# Mutating a minibinder against a TetR-type protein

The binder covers a largely helical surface near the N-terminus of its target, an HTH TetR-type domain-containing protein. This surface mixes valines and a tyrosine with polar and charged side chains. The binder is a 66-residue miniprotein that meets it mainly through its first two helices. Plausible as they may be, all structures and binding effects described here are computed, not measured.

Target sequence: MVRAGLTTERLVRAGAELADEVGFDQVTVSALARRFDVKVASLYSHVRNSHDLKTRIALLALEELADRAADALAGRAGKDALTALANVYRDYARGHPGRYAAAQLRLDPATAAASAGVRHAQLTRAVLRGYDLTGTDQTHAVRLLGSVFHGYVGLEMGGGFDHSAPDTQETWERTLDALDALLRNWPTPS

Starting binder sequence: MSRRRRLEMEKIADALVEYLADIAKRTGSEEARRLIDELTEAIDDHDDDRRLEEAIERALKFVRSQ

Computed backbone of the complex, before any changes:
């Protein structure tokens, strides 16, 4: 374990795992040192502070999501691509709730520009080009999709759908049907 | 003290280490460096809650004097 040497990469991956176990908001340098059974001082040689650690976990999560999205979108178009993209985000949140929370971390502009966030924007635009959306309409649709996915996933993870029928998977599918229809019939300004 | 309270104190100690590190970097303060060592050793000493409390008190006193 520690015999292979502690690298910043291994530390950040351990932090991501910890985030999934205890919640992203509970990840600190001391918590990670305790989990990794190492001295706190040795961790500070890799990260400046807990915010730096959290930023690095966020960057890792964004990269993982982008890789999964790229894999899922290959060879798909239209509703098939929309569904694949949406499912990548939902499945990641369900399997890696701490990393999903990390991916939502607000990044400063320079860090964001250097992050996999650029890849996410490119992949989403590719889906929207399959619906013949370009220019500012793509921006509006990106914001719409982001709002719907974030809202749905957040409510689902918080148990917001646990006390009613039908099953939440059914609603997810109906939501994608509605979004597909909306994107196919995107309103044009008068 | 309880495990919950211990972990909360460790979070406070983390914040103090980070603040003291900034002071040491800006000013070269030897006392800030000594307090960082005391805090990190106290965090690692999971069986001695009083040691952590005392390290936090000394760090806070120093910080308030800045």

Every mutation is in the binder. Each design is built on, and compared with, the current lead, which at first is the starting sequence.

## Design 1: L7W and E18F

Do L7W and E18F improve complementarity at the interface with the target?

Prediction: Yes, binding improves.

Both positions lie in helix 1. Binder L7 rests against target R34, whereas W7 lies against target V22, Q26 and A31 and hydrogen bonds to Q26. Binder E18 touches target N49 and hydrogen bonds to S50. F18 gives up that bonding but fits against target V29, Y44, V47, R48 and N49, a partly nonpolar patch that plausibly suits an aromatic ring. This comparison alone cannot divide the credit, and both mutations pass into the current lead.

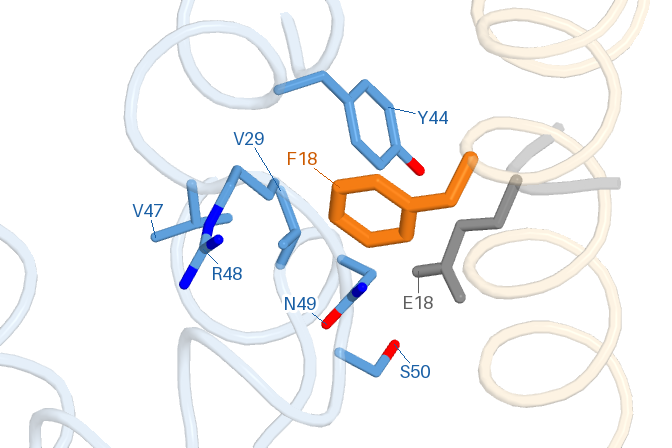
E18F is shown near target V29, Y44, V47, R48, N49 and S50, with the old side chain gray, the new one orange and target residues blue. Dashes in these pictures mark polar contacts in a single prediction; the description keeps to bonds found in a majority of the models.

## Design 2: K11Q and F18Y

Tighter or looser binding after K11Q and F18Y?

Prediction: Looser.

In helix 1, binder Q11 touches target T28 just as K11 does. Binder Y18, however, keeps only target R48 and N49, losing V29, Y44 and V47, and binder W7 parts from target Q26. The added hydroxyl may keep the ring from settling into the nonpolar patch, although K11Q could contribute too. Neither mutation is kept.

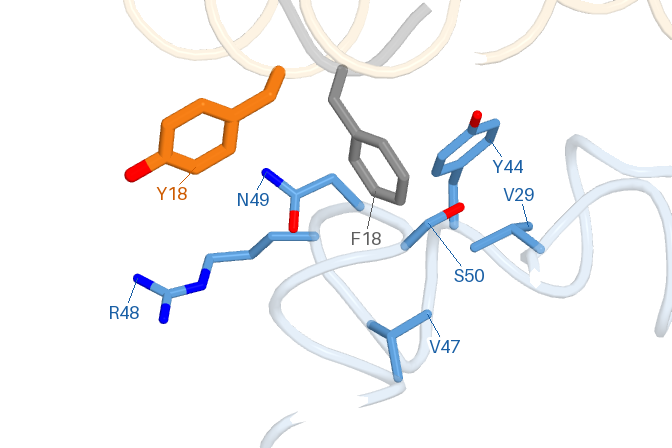
F18Y is shown with target V29, Y44, V47, R48, N49 and S50.

## Design 3: T40R and I43V

Do T40R and I43V bring about stronger binding than that of the current lead?

Prediction: No, binding weakens greatly.

In helix 2 of the lead, binder T40 nestles against target V40, A41 and Y44, and binder I43 against target S30 and V40. The variant cannot be placed reliably on the target, so its contacts are unknown. Arginine may be too long and charged for this spot, while valine may leave a gap. Either could be responsible, and both are dropped.

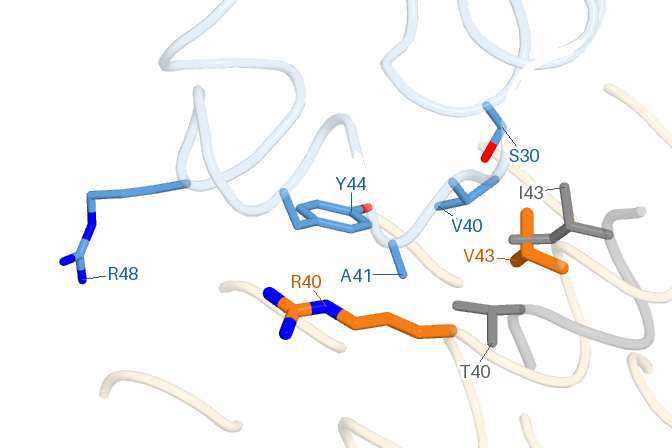
T40R and I43V appear beside target S30, V40, A41, Y44 and R48.

## Design 4: I43H and D44V

Do I43H and D44V damage binding to the target?

Prediction: They do; binding suffers badly.

Binder D44, also in helix 2, lies against target K39 and V40 and hydrogen bonds to the V40 backbone. A valine side chain cannot make that bond, and histidine at binder position 43 would bring a polar ring up to target V40. With no dependable model of the complex, these remain possible causes that cannot be separated. The lead stays.

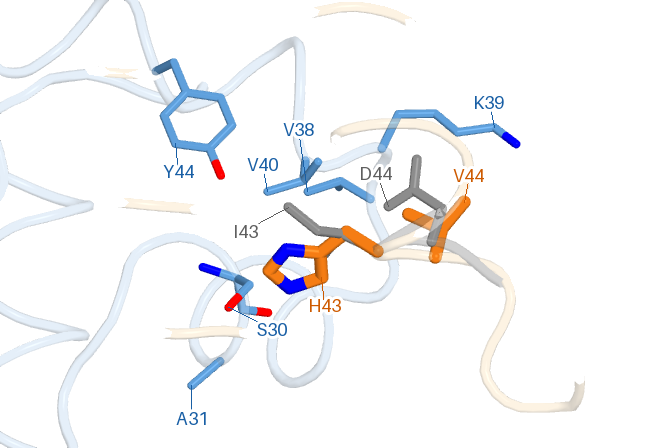
I43H and D44V are laid onto the earlier design's pose, near target S30, A31, V38, K39, V40 and Y44.

## Design 5: V17M

If the current lead acquires V17M, which direction does binding move?

Prediction: Steeply downward, most likely.

Binder V17, in helix 1, sits against the ring of target Y44. Methionine is also nonpolar, yet no convincing bound arrangement emerges. The space may suit a compact side chain, with a longer one crowding the tyrosine. V17 is retained.

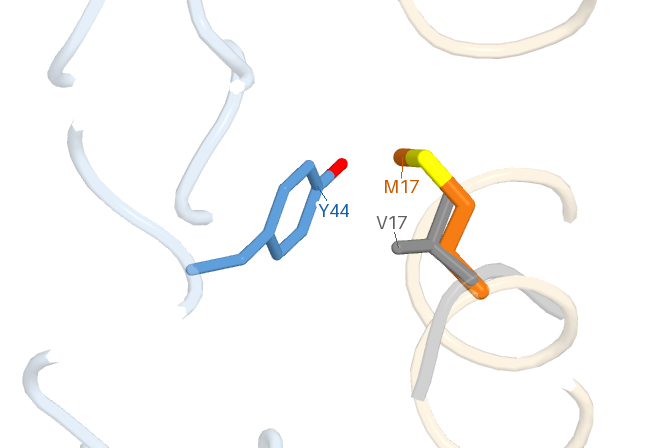
V17M is superimposed on the earlier design's pose beside target Y44.

## Design 6: E10N

Is the target bound less tightly after E10N?

Prediction: Yes, far less tightly.

From helix 1, binder E10 forms a salt bridge with target R34 and touches target S30. Asparagine is shorter and neutral, so it cannot supply that charge pairing. This probably explains the loss, though the variant's placement is too uncertain to confirm it. The lead keeps E10.

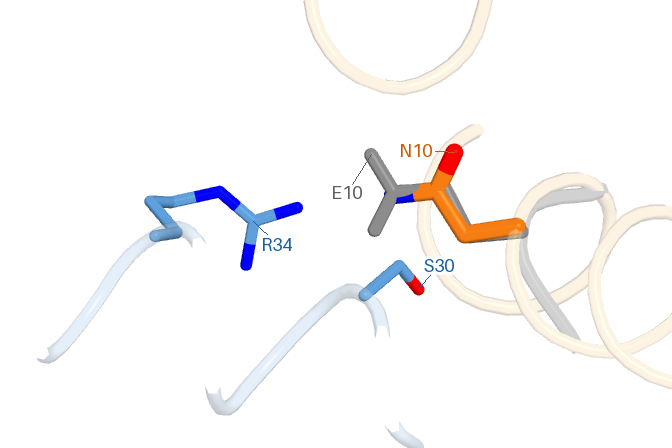
E10N is laid onto the earlier design's pose with target S30 and R34.

## Design 7: A15D

Does A15D make the binder a better match for the target surface?

Prediction: Yes, binding improves greatly.

Binder A15, in helix 1, has no lasting contact with the target. D15 hydrogen bonds to target S50, the serine that binder E18 engages in the starting design. The carboxylate appears to recover this polar partner while leaving binder F18 in its patch. A15D joins W7 and F18 in the current lead.

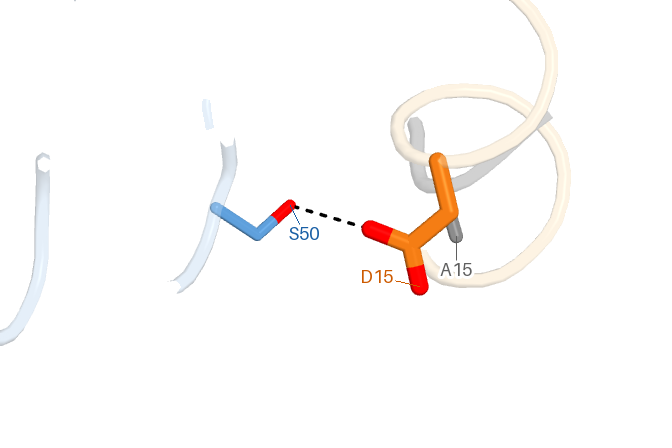
A15D is shown next to target S50.

## Design 8: F18Y

Is binding tighter or looser after F18Y on its own?

Prediction: Much looser.

Binder F18 contacts target V29, Y44, V47, R48 and N49, whereas the tyrosine variant has no trustworthy bound structure. Binder K11 is unchanged this time, so the added hydroxyl is enough to cause the predicted loss. It presumably lacks either room or a hydrogen-bonding partner where the ring sits. F18 stays.

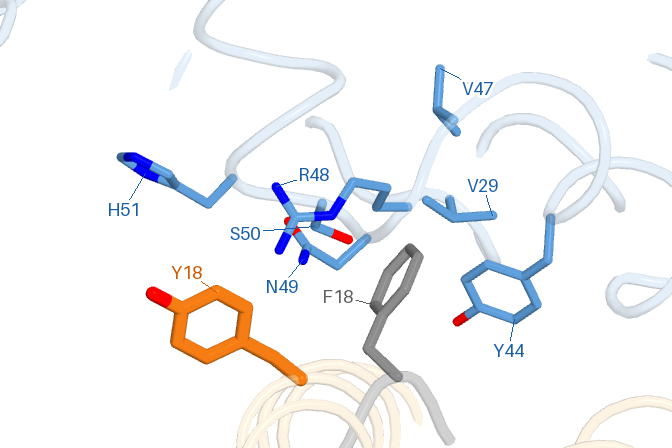
F18Y appears among target V29, Y44, V47, R48, N49, S50 and H51.

## Design 9: E10N

With binder D15 now present, does E10N give stronger binding than the current lead?

Prediction: No, binding weakens sharply.

Binder E10 still pairs with target R34 and touches target S30 in the lead, and asparagine again leaves the binding mode unresolved. The bonding gained at target S50 apparently cannot make up for the missing salt bridge. The mutation is set aside.

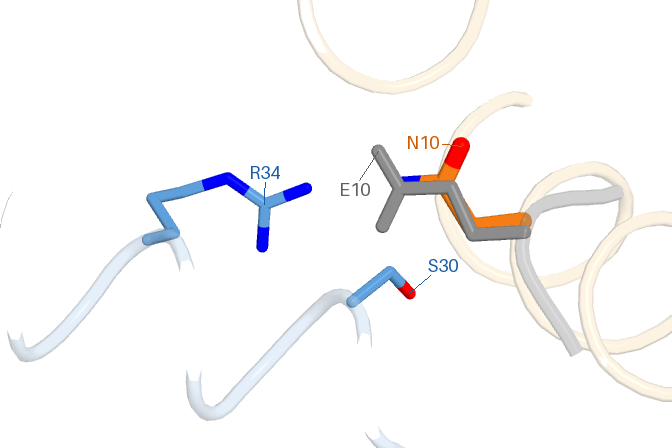
E10N is shown with target S30 and R34.

## Design 10: D44T

Does D44T harm binding to the target?

Prediction: It does; binding suffers severely.

Here binder D44 changes while I43 stays intact, and the complex still cannot be modelled reliably. Threonine can hydrogen bond, but it may not reach the backbone of target V40 as aspartate does. It also lacks a negative charge that could be useful beside target K39. The lead keeps D44.

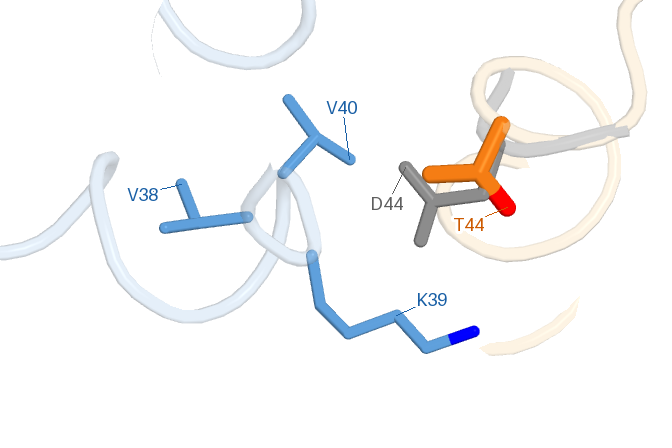
D44T is overlaid on the earlier design's pose near target V38, K39 and V40.

## Design 11: F18Q

Suppose the current lead takes on F18Q: which way does binding go?

Prediction: Most likely far downward.

Binder Q18 touches only target R48, giving up V29, Y44, V47 and N49. The neighbouring hydrogen bonds shift as well: binder D14 leaves target S30 for S50, binder D15 loses S50, and binder E10 picks up S30. A flexible amide seems a poor substitute for a ring that covers the patch and may hold helix 1 in position. F18Q is not kept.

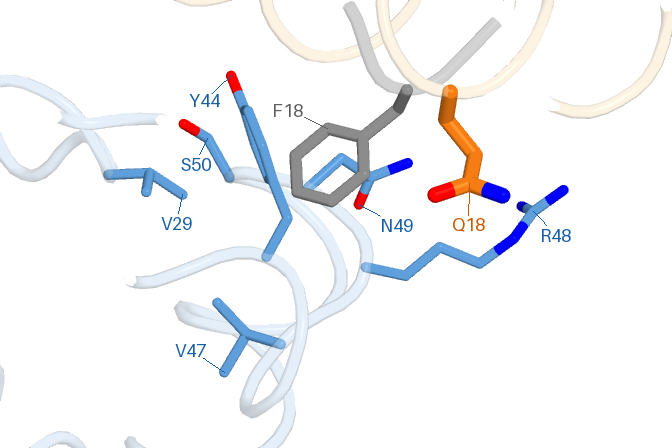
F18Q is drawn with target V29, Y44, V47, R48, N49 and S50.

## Design 12: D14E

Does the binder hold the target less tightly after D14E?

Prediction: Yes, much less tightly.

Binder D14, in helix 1, hydrogen bonds to the backbone of target V29 and S30 and to the side chains of S30 and Y44. E14 keeps most of this and adds target S50, but loses the bond to Y44. Binder E10, F18 and T40 also lose touch with target S30, V29 and A41, respectively. The extra methylene may push the surfaces out of alignment even though the charge is conserved. D14 remains.

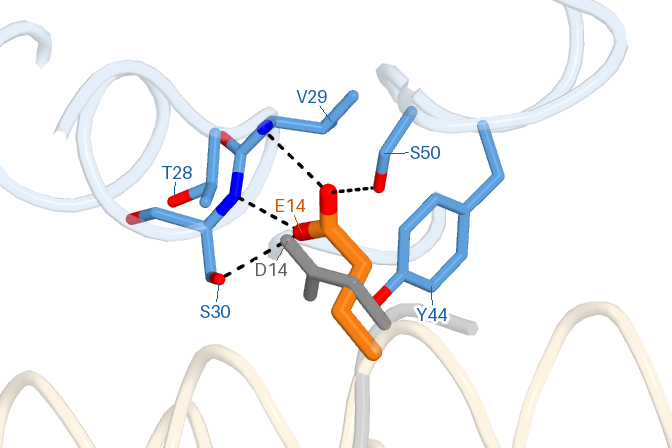
D14E appears with target T28, V29, S30, Y44 and S50.

## Design 13: D15Y

Does D15Y improve the fit at the interface?

Prediction: No, binding worsens greatly.

The hydrogen bond from binder D15 to target S50 disappears, and Y15 only grazes that serine. Since alanine and tyrosine both fare far worse than aspartate, a well-placed carboxylate seems to matter more here than bulk. The lead retains D15.

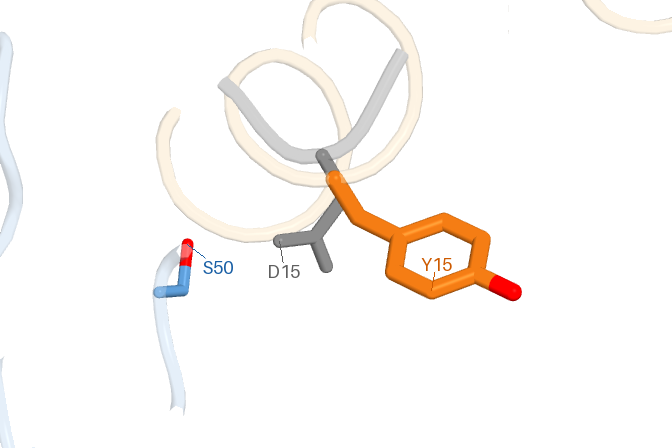
D15Y is shown beside target S50.

## Design 14: D44L

Tighter or looser binding after D44L?

Prediction: Far looser.

Leucine branches much as aspartate does, but its side chain can neither hydrogen bond to the backbone of target V40 nor complement the charge of target K39. No reliable complex is available to inspect. Together with the threonine result, this suggests that binder position 44 depends on its carboxylate. The lead is unchanged.

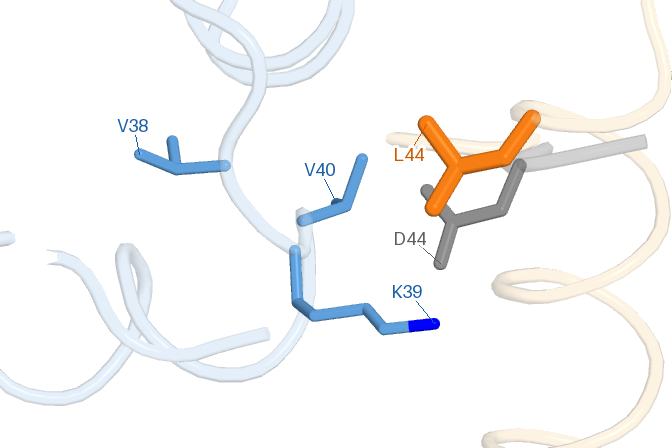
D44L is drawn near target V38, K39 and V40.

## Design 15: W7Q

Does W7Q bring about stronger binding than that of the current lead?

Prediction: Yes, stronger binding results.

Binder W7 lies against target Q26 and A31 and hydrogen bonds to Q26. Binder Q7 merely brushes target Q26, while binder K11 now settles against it. The contacts do not readily explain the gain, although removing the bulky ring may give the lysine room. Q7 joins D15 and F18 in the current lead.

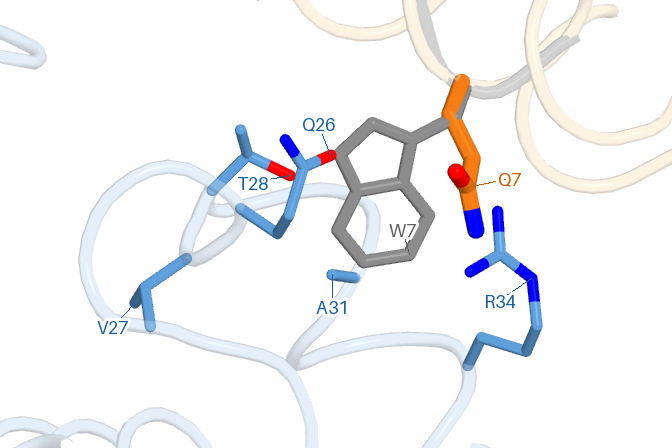
W7Q appears with target Q26, V27, T28, A31 and R34.

## Design 16: Q7L

Does Q7L damage binding to the target?

Prediction: It doesn't; binding stays about the same.

Restoring the starting leucine trades a glancing contact with target Q26 for one with target R34. Neither side chain engages much, which may explain the tie. The result also suggests that E18F drives the gain in Design 1, though that design lacks binder D15. The lead keeps Q7.

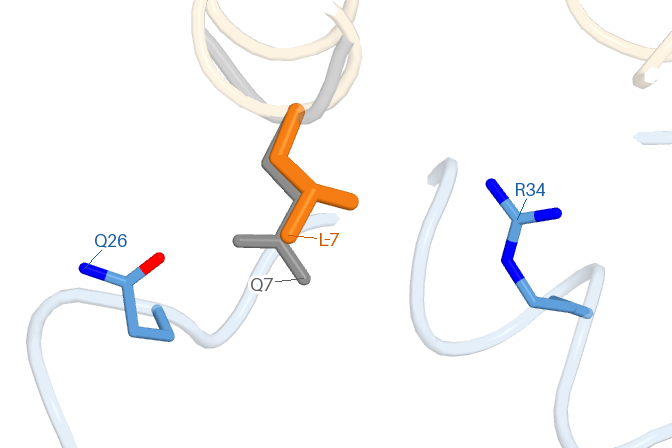
Q7L is shown with target Q26 and R34.

## The final design: L7Q, A15D and E18F

Design 15 is the best overall and is predicted to bind far better than the starting binder, with a confidently modelled interface.

Final binder sequence: MSRRRRQEMEKIADDLVFYLADIAKRTGSEEARRLIDELTEAIDDHDDDRRLEEAIERALKFVRSQ

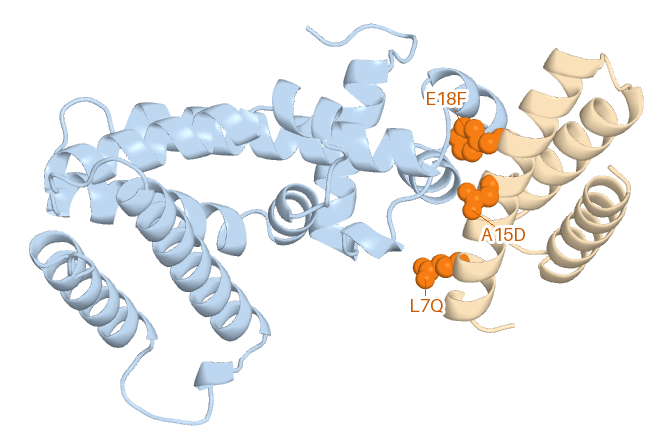
The whole final complex is shown with the target pale blue, the binder pale orange and the side chains of L7Q, A15D and E18F as orange spheres.

## What this target wants from a binder

On binder helix 1, the predictions favor phenylalanine at position 18, against target V29, Y44 and V47, with a compact valine beside it at 17. They also favor acidic side chains with distinct partners: binder E10 for target R34, binder D14 for target V29, S30 and Y44, and binder D15 for target S50. Binder position 7 is more forgiving, with glutamine and leucine about equal and tryptophan less favorable.

On helix 2, they favor aspartate at position 44, next to target K39 and the V40 backbone. Binder T40 and I43 pack around target V40 and seem worth keeping, although they are changed only in paired mutations.

The changes to avoid, by these predictions, are adding polarity at binder position 18, lengthening the side chain at 14 or 17, and removing the carboxylate at 10, 15 or 44.